Designing a minibinder against a NadR/Ttd14 AAA domain-containing protein

The target is a NadR/Ttd14 AAA domain-containing protein from Betaproteobacteria.

Target sequence: MCLIGAECTGKTVLAQQLAEMLGGVVVPEQLRDWCATHGRTPQAHEQAALMQAQIHIENQALALMDKGLSAMVFCDTAPLLTAIYSQQYFADSSLLAAAHAHHQRYALTLWLQPDLPWVPDGLQRDGQAVQAAVHQLLVQHLASHAPVVPVSGIGPERLQAARVALAALSPNSRQASQMTG

Starting binder sequence: QEEEFNAAIAAYLRRYIRKLLARLRAAPDGPRAPALRRTAAVLVFIMLLQGPPTDEDREVAREIDEVMA

Structure prediction before any mutation:
Amino acid sequence: MCLIGAECTGKTVLAQQLAEMLGGVVVPEQLRDWCATHGRTPQAHEQAALMQAQIHIENQALALMDKGLSAMVFCDTAPLLTAIYSQQYFADSSLLAAAHAHHQRYALTLWLQPDLPWVPDGLQRDGQAVQAAVHQLLVQHLASHAPVVPVSGIGPERLQAARVALAALSPNSRQASQMTG
Amino acid sequence: QEEEFNAAIAAYLRRYIRKLLARLRAAPDGPRAPALRRTAAVLVFIMLLQGPPTDEDREVAREIDEVMA
């Protein structure tokens, strides 16, 4: 499954809370490390490699789960967010097709709403205006995917909303609650 | 080229795993520690999938053993 949302929506914190509560693992978002290592945000020509690295790690995590690691996998981000950032910052739609194709593999998308106070998070790409623009692009691009569950609220309420979404997936998938890659 | 991509993935995972280990050392009994341990273990396996183990890979594996002990 994946957690997706604009910056300052708490997706990293929620992914970690779900992994703690449900006995799962987190596949991290590579963008944060990329920015720390390079001292800047990526340019247009760097976005494809960043997206492919995220896809590669997620596919390998799924393969380990299939081989007998029965932990749930919580992906902190999705390649679709990388493609949306490329569209937003560079007017470059070239990554969207591959990102949409990969997105079909998630058993559930938790869509974090931008209803938390905006707080800078390291080397940020976004201010409040860009956060809103990215959210509108998410409205557009998530419309063709299911199941997608919006998650809102503050603190324990946000975690509880995510738990309810996971419980509602299907009786047969509730015990696994994992990405169907 | 594929080898360079895989090496970059392994280098990223080594850095991220070390960040997880630093968090574990700072709060070994914290509420997130079990999830951090599971995630670190899975990421070590993924790091080792990128190619033959390097000396850097072995060093990270030793560091995780020390924290998990």

All structures and changes in binding described here are computed predictions, not measurements.

1. In the starting design, which is the first template, Arg23 lies in the binder's first helix and just grazes the target's Gln16. Would the change R23T loosen the binder's grip? No, the predicted grip stays about the same. Thr23 has no steady contact with the target, while elsewhere the binder's Val42 comes to rest against the target's Met65. The arginine's light touch probably contributes little, and the template stays as it is.

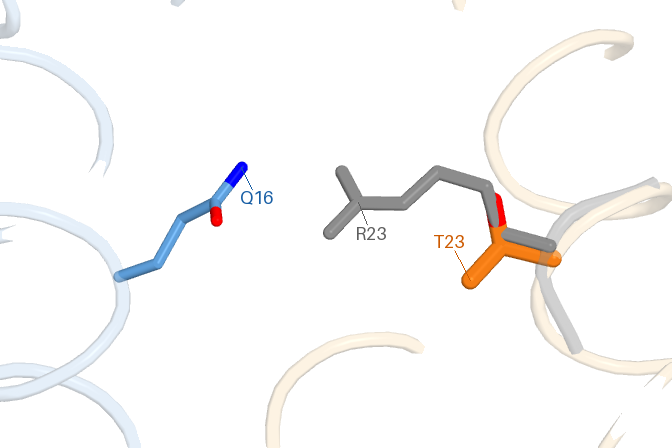
R23T beside the target's Gln16, with the old side chain in gray, the new one in orange and the target in blue. Only one of the repeated predictions is pictured each time, with dashes for its possible hydrogen bonds; some don't hold up in repeat predictions, and the text doesn't count them.

2. The change N6R replaces a first-helix asparagine that only brushes the target's His56. Does it enhance binding? Yes, predicted binding is enhanced, and this design becomes the template. Arg6 is longer and positively charged, but it too only brushes His56, so the contacts do not explain the gain.

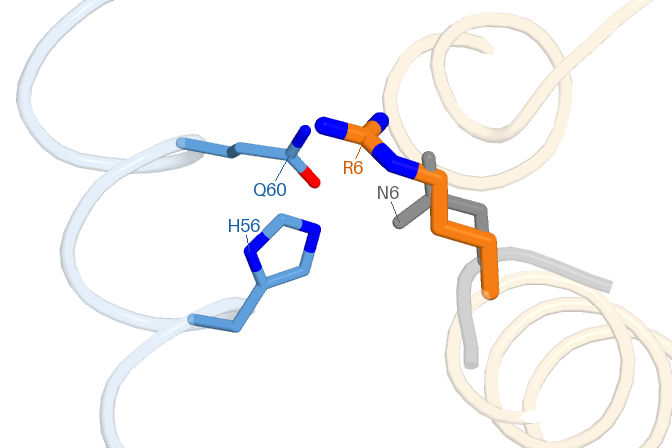
N6R with the target's His56 and Gln60.

3. The binder's Ala8, also in the first helix, makes no lasting contact with the target. Does A8G gain or lose affinity relative to the template? It gains predicted affinity, and Gly8 joins Arg6 in the new template. The glycine makes no lasting contact either. Since glycine usually makes a helix less stable than alanine does, neither the contacts nor the usual rule accounts for this result.

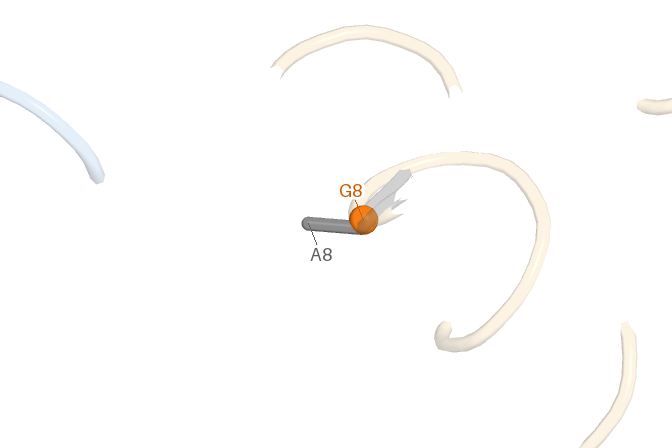
A8G, with no target residue close enough to be drawn.

4. In the binder's second helix, Phe45 lies against the target's Leu64. Does F45E make the binder a weaker or a stronger partner? Stronger, according to the prediction, so Glu45 is carried forward with Arg6 and Gly8. The glutamate still lies against Leu64. Its methylene groups may supply all the nonpolar contact needed here while its charged end faces water, though the retained contact alone does not explain an improvement.

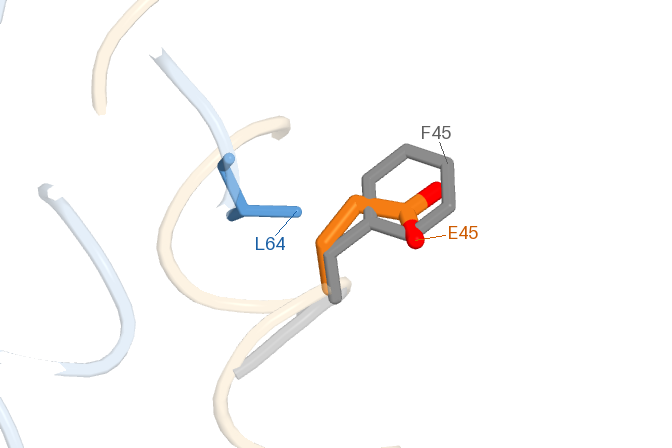
F45E with the target's Leu64.

5. Tyr16, in the binder's first helix, rests on Pro28 in a loop of the target. If we make Y16W, do we lose affinity? Yes, predicted affinity falls sharply, and the template keeps Tyr16. The tryptophan still meets Pro28, so the loss is not a matter of a missing partner. Aromatic rings often sit well on proline, but the larger double ring may fit this space poorly.

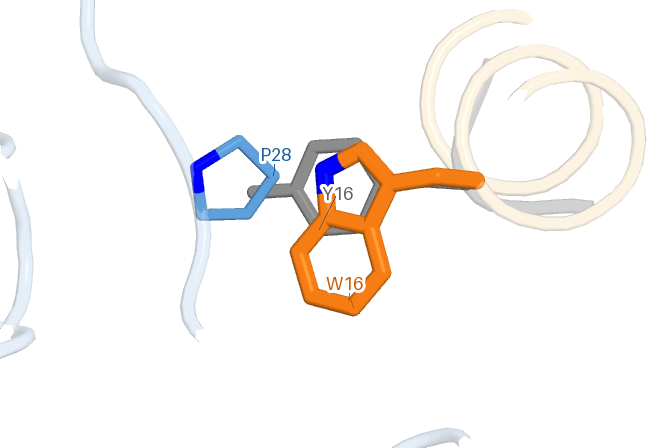
Y16W with the target's Pro28.

6. Near the start of the binder's first helix, Phe5 nestles against Gln52, Ala53 and His56 on a target helix. If the binder carried F5D, would binding get stronger? No, it is predicted to weaken greatly, and Phe5 stays. The design can no longer be placed reliably on the target. A short, charged aspartate probably cannot cover the surface that the ring covers, and burying its charge would be costly.

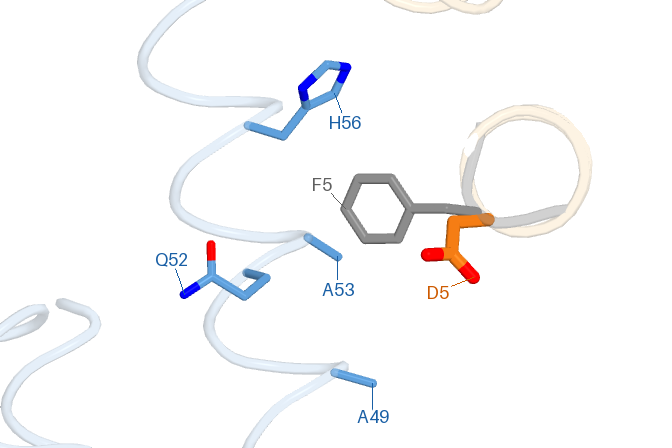
F5D laid onto the template's pose, with the target's Ala49, Gln52, Ala53 and His56.

7. In the template, the binder's Arg6 lightly touches the target's His56 and Gln60. Would R6Y cost the binder some of its grip? No, the modelled grip is about the same, and Arg6 is retained. Tyr6 settles more fully against His56, as one ring can against another. That closer contact apparently offers no net advantage over arginine.

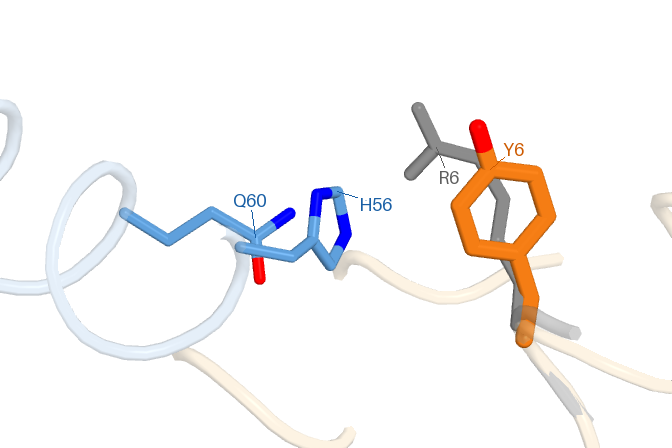
R6Y with the target's His56 and Gln60.

8. Ile9 sits one turn along the binder's helix from Phe5 and fits against the target's Ala53, His56 and Ile57. Is binding enhanced by I9L? No, computed binding is greatly diminished, and the change is dropped. Leu9 reaches the same target residues, so the contacts give no clear cause. The two side chains are equal in size but branch at different carbons, which suggests that this patch is sensitive to exact shape.

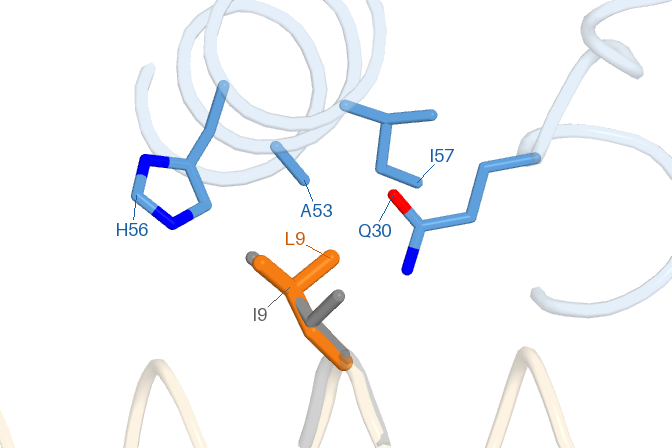
I9L with the target's Gln30, Ala53, His56 and Ile57.

9. Another turn along, the binder's Leu13 only skims the target's Ile57. Does L13Y lose or gain affinity against the template? It loses a great deal of predicted affinity, so Leu13 remains. Tyr13 hydrogen-bonds to the backbone of the target's Val26 and leans on Pro28, and the binder shifts. Its Glu4 gains a hydrogen bond to the target's His38, its Phe5 leaves the target's Gln52 and His56 for Trp34 and Ala49, and its Ile9 loses the target's Ala53. The bulkier ring seems to push the first helix out of place, at a cost the new contacts do not repay.

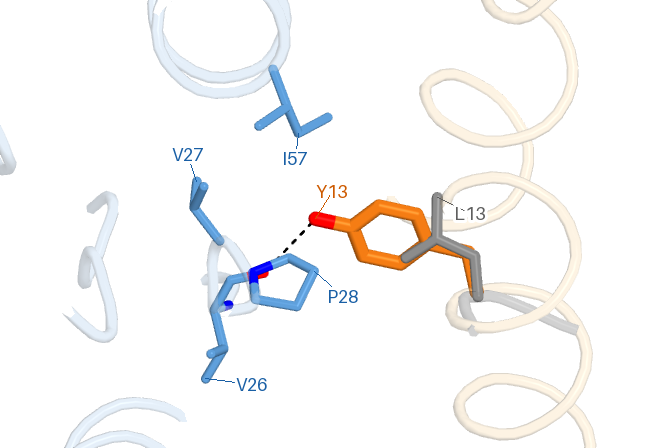
L13Y with the old binder laid onto the new pose, showing the target's Val26, Val27, Pro28 and Ile57.

10. Ala35, in the binder's second helix, sits against the target's Glu20. Is the A35Y design a weaker or a stronger partner? Neither, as far as the prediction shows, and the template keeps alanine. Tyr35 spreads across the target's Gln16, Ala19, Glu20 and Val26. There appears to be room for a large ring, but covering this partly polar surface may cost about as much in lost contact with water as it returns.

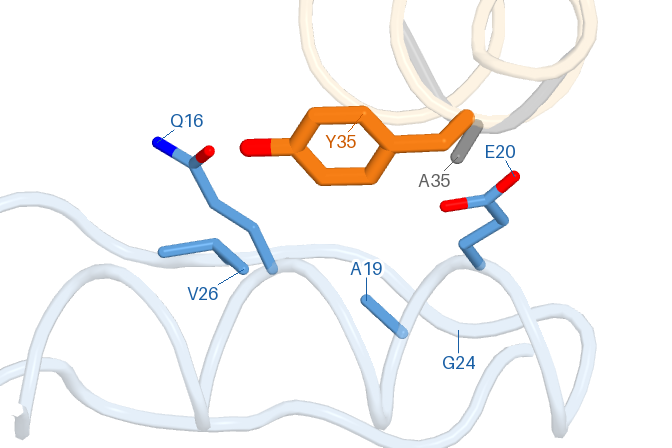
A35Y with the target's Gln16, Ala19, Glu20, Gly24 and Val26.

11. Arg15, in the binder's first helix, forms a salt bridge with the target's Asp33. If we make R15G, do we lose affinity? Yes, computed affinity falls, and Arg15 is kept. Gly15 has no stable contact with the target, and the binder's Lys19 pairs with Asp33 instead. The substitute bridge may be less effective, or glycine may loosen the helix at this point, and this design cannot separate the two effects.

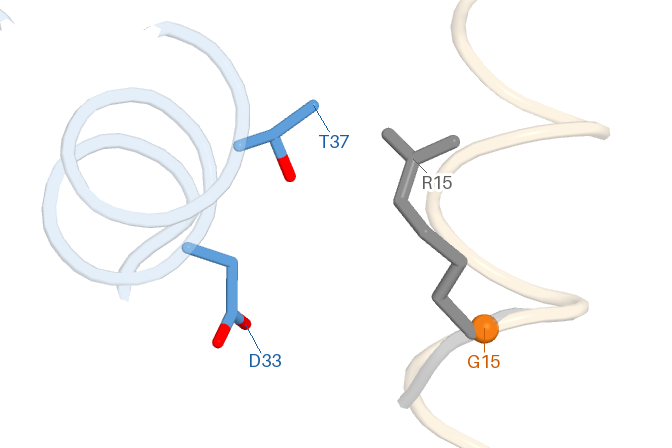
R15G with the target's Asp33 and Thr37.

12. The binder's Tyr12, in the middle of the first helix, lies against the target's Gln30, Asp33 and Ile57. If the binder carried Y12H, would it bind more strongly? No, binding is expected to weaken, so Tyr12 stays. His12 remains against Gln30 and Asp33 and adds a hydrogen bond to Asp33, but no longer reaches Ile57. Elsewhere, the binder's Arg15, Thr39 and Val42 settle against the target's Asp33, Val26 and Met65, respectively. The tyrosine's reach to nonpolar Ile57 seems to be worth more than these additions.

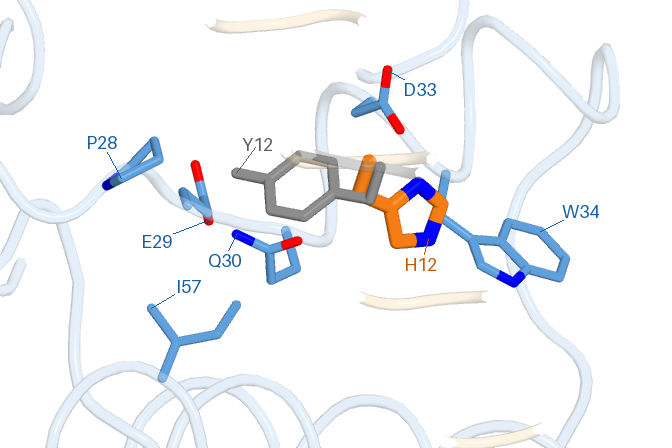
Y12H with nearby target residues, including Gln30, Asp33 and Ile57.

13. From the second helix, the binder's Leu43 presses on the target's Pro28, the same proline that the binder's Tyr16 touches. Would L43T loosen the grip? Yes, the predicted grip loosens greatly, and the template is unchanged. Thr43 only grazes the target's Val25, and the binder moves. Its Glu4 meets the target's Thr37, its Phe5 trades the target's Gln52 and His56 for Trp34 and Ala49, and its Ile9 parts from the target's Ala53. Threonine is probably too short and polar to do leucine's job on Pro28, a contact that may help position the whole binder.

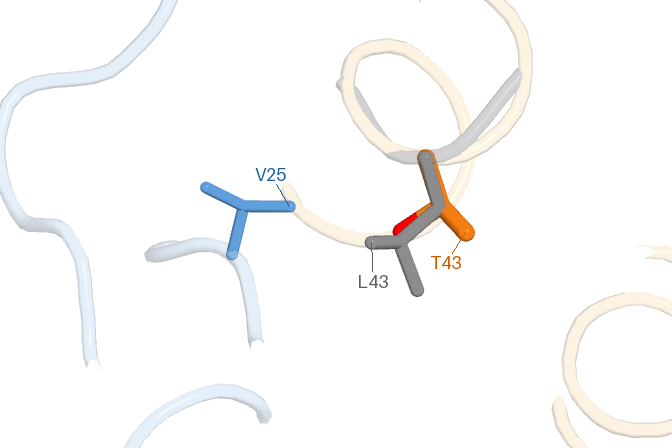
L43T with the old binder laid onto the new pose, showing the target's Val25.

14. Ile46, in the binder's second helix, contacts Ile57, Gln60, Ala61 and Leu64 along a target helix. Does I46V enhance binding? No, modelled binding is essentially unaltered, and the template retains Ile46. Valine, one carbon smaller, gives up Leu64 but holds the other contacts. It shares isoleucine's nonpolar character and its branching next to the backbone, which may be enough here.

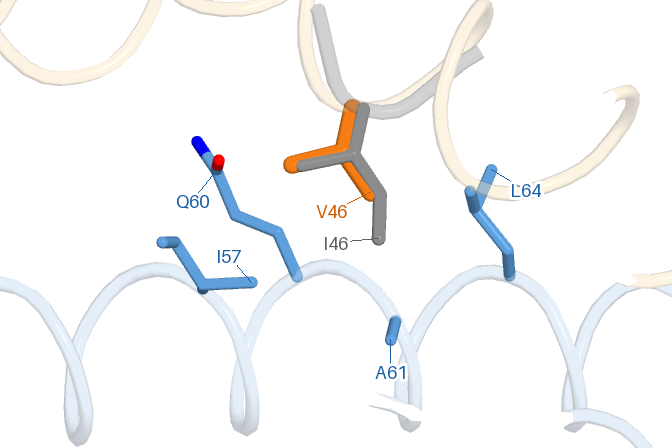
I46V with the target's Ile57, Gln60, Ala61 and Leu64.

15. The change Y16L puts leucine in place of the binder's tyrosine that rests on the target's Pro28. Does this design gain or lose affinity relative to the template? It loses heavily in predicted affinity, and Tyr16 again stays. No dependable arrangement of the complex emerges, so there are no new contacts to read. With both the smaller leucine and the larger tryptophan faring so poorly, the site seems to need a flat ring of about tyrosine's size, and perhaps its hydroxyl too.

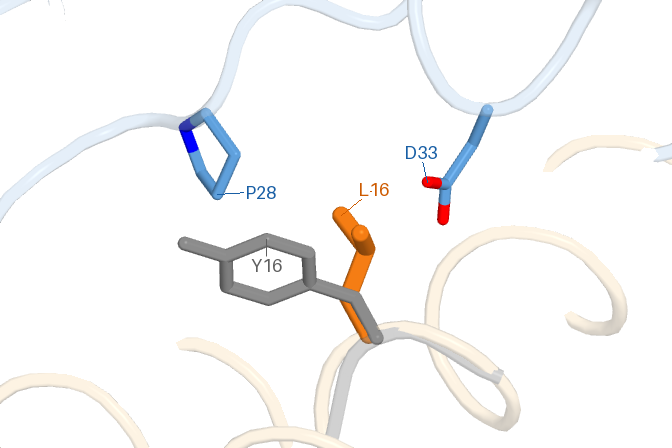
Y16L with the target's Pro28 and Asp33.

16. Arg38, in the binder's second helix, hydrogen-bonds to the backbone of the target's Ala19, Gly23 and Gly24 and lies against Gly23. Does R38Y give a weaker or a stronger partner? A far weaker one, by the prediction, and Arg38 is kept. The design's position on the target becomes uncertain. Arginine can donate hydrogen bonds to several backbone carbonyls where a helix ends in a loop, an anchoring role that tyrosine's lone hydroxyl probably cannot fill.

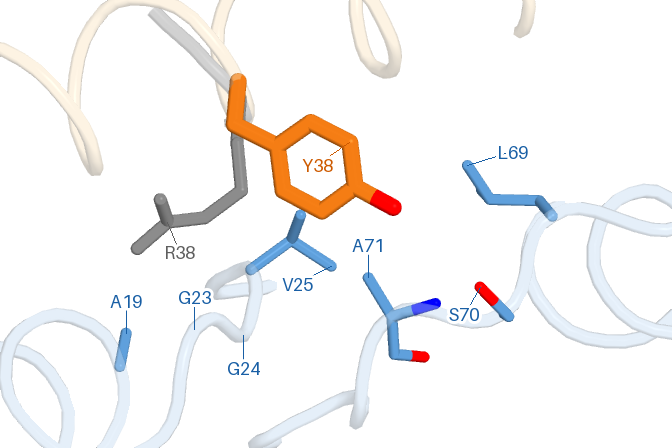
R38Y laid onto the template's pose, with nearby target residues including Ala19, Gly23 and Gly24.

The best design overall carries N6R, A8G and F45E, and it is predicted to bind far better than the starting design.

Final binder sequence: QEEEFRAGIAAYLRRYIRKLLARLRAAPDGPRAPALRRTAAVLVEIMLLQGPPTDEDREVAREIDEVMA

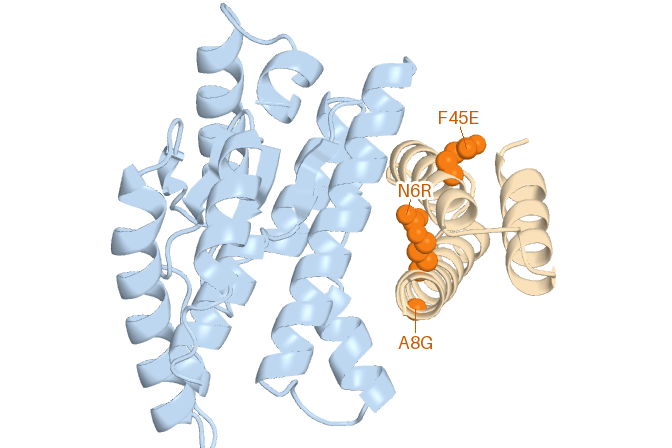
The whole final complex, with the target in pale blue, the binder in pale orange and the side chains that differ from the start as orange spheres.

Against this target, the predictions favor a binder with closely fitted aromatic and nonpolar side chains on two helices. The binder's Phe5 and Ile9 cover the target helix around Ala53 and His56, its Tyr12 spans from the target's Asp33 to Ile57, and its Tyr16 and Leu43 share the target's Pro28. Arginine is favored at binder position 15, to pair with the target's Asp33, and at position 38, to hold the target's backbone around Gly23. The final model also has hydrogen bonds from the binder's Thr39 to the backbone of the target's Val26 and from its Gln50 to the target's His56 and Gln60, plus a salt bridge from its Arg32 to the target's Glu20, though no design tests these positions.

Around that core, the predictions favor arginine or tyrosine over asparagine at binder position 6, glycine over alanine at 8 and glutamate over phenylalanine at 45, for reasons the contacts leave open. They tolerate threonine at 23, tyrosine at 35 and valine at 46. They argue against putting smaller polar residues at 5, 12 or 43, crowding position 13 with tyrosine, or giving up the arginines at 15 and 38. Even changes that look conservative, such as I9L and Y16W, can carry a large predicted cost, and extra contacts alone are no assurance of better predicted binding.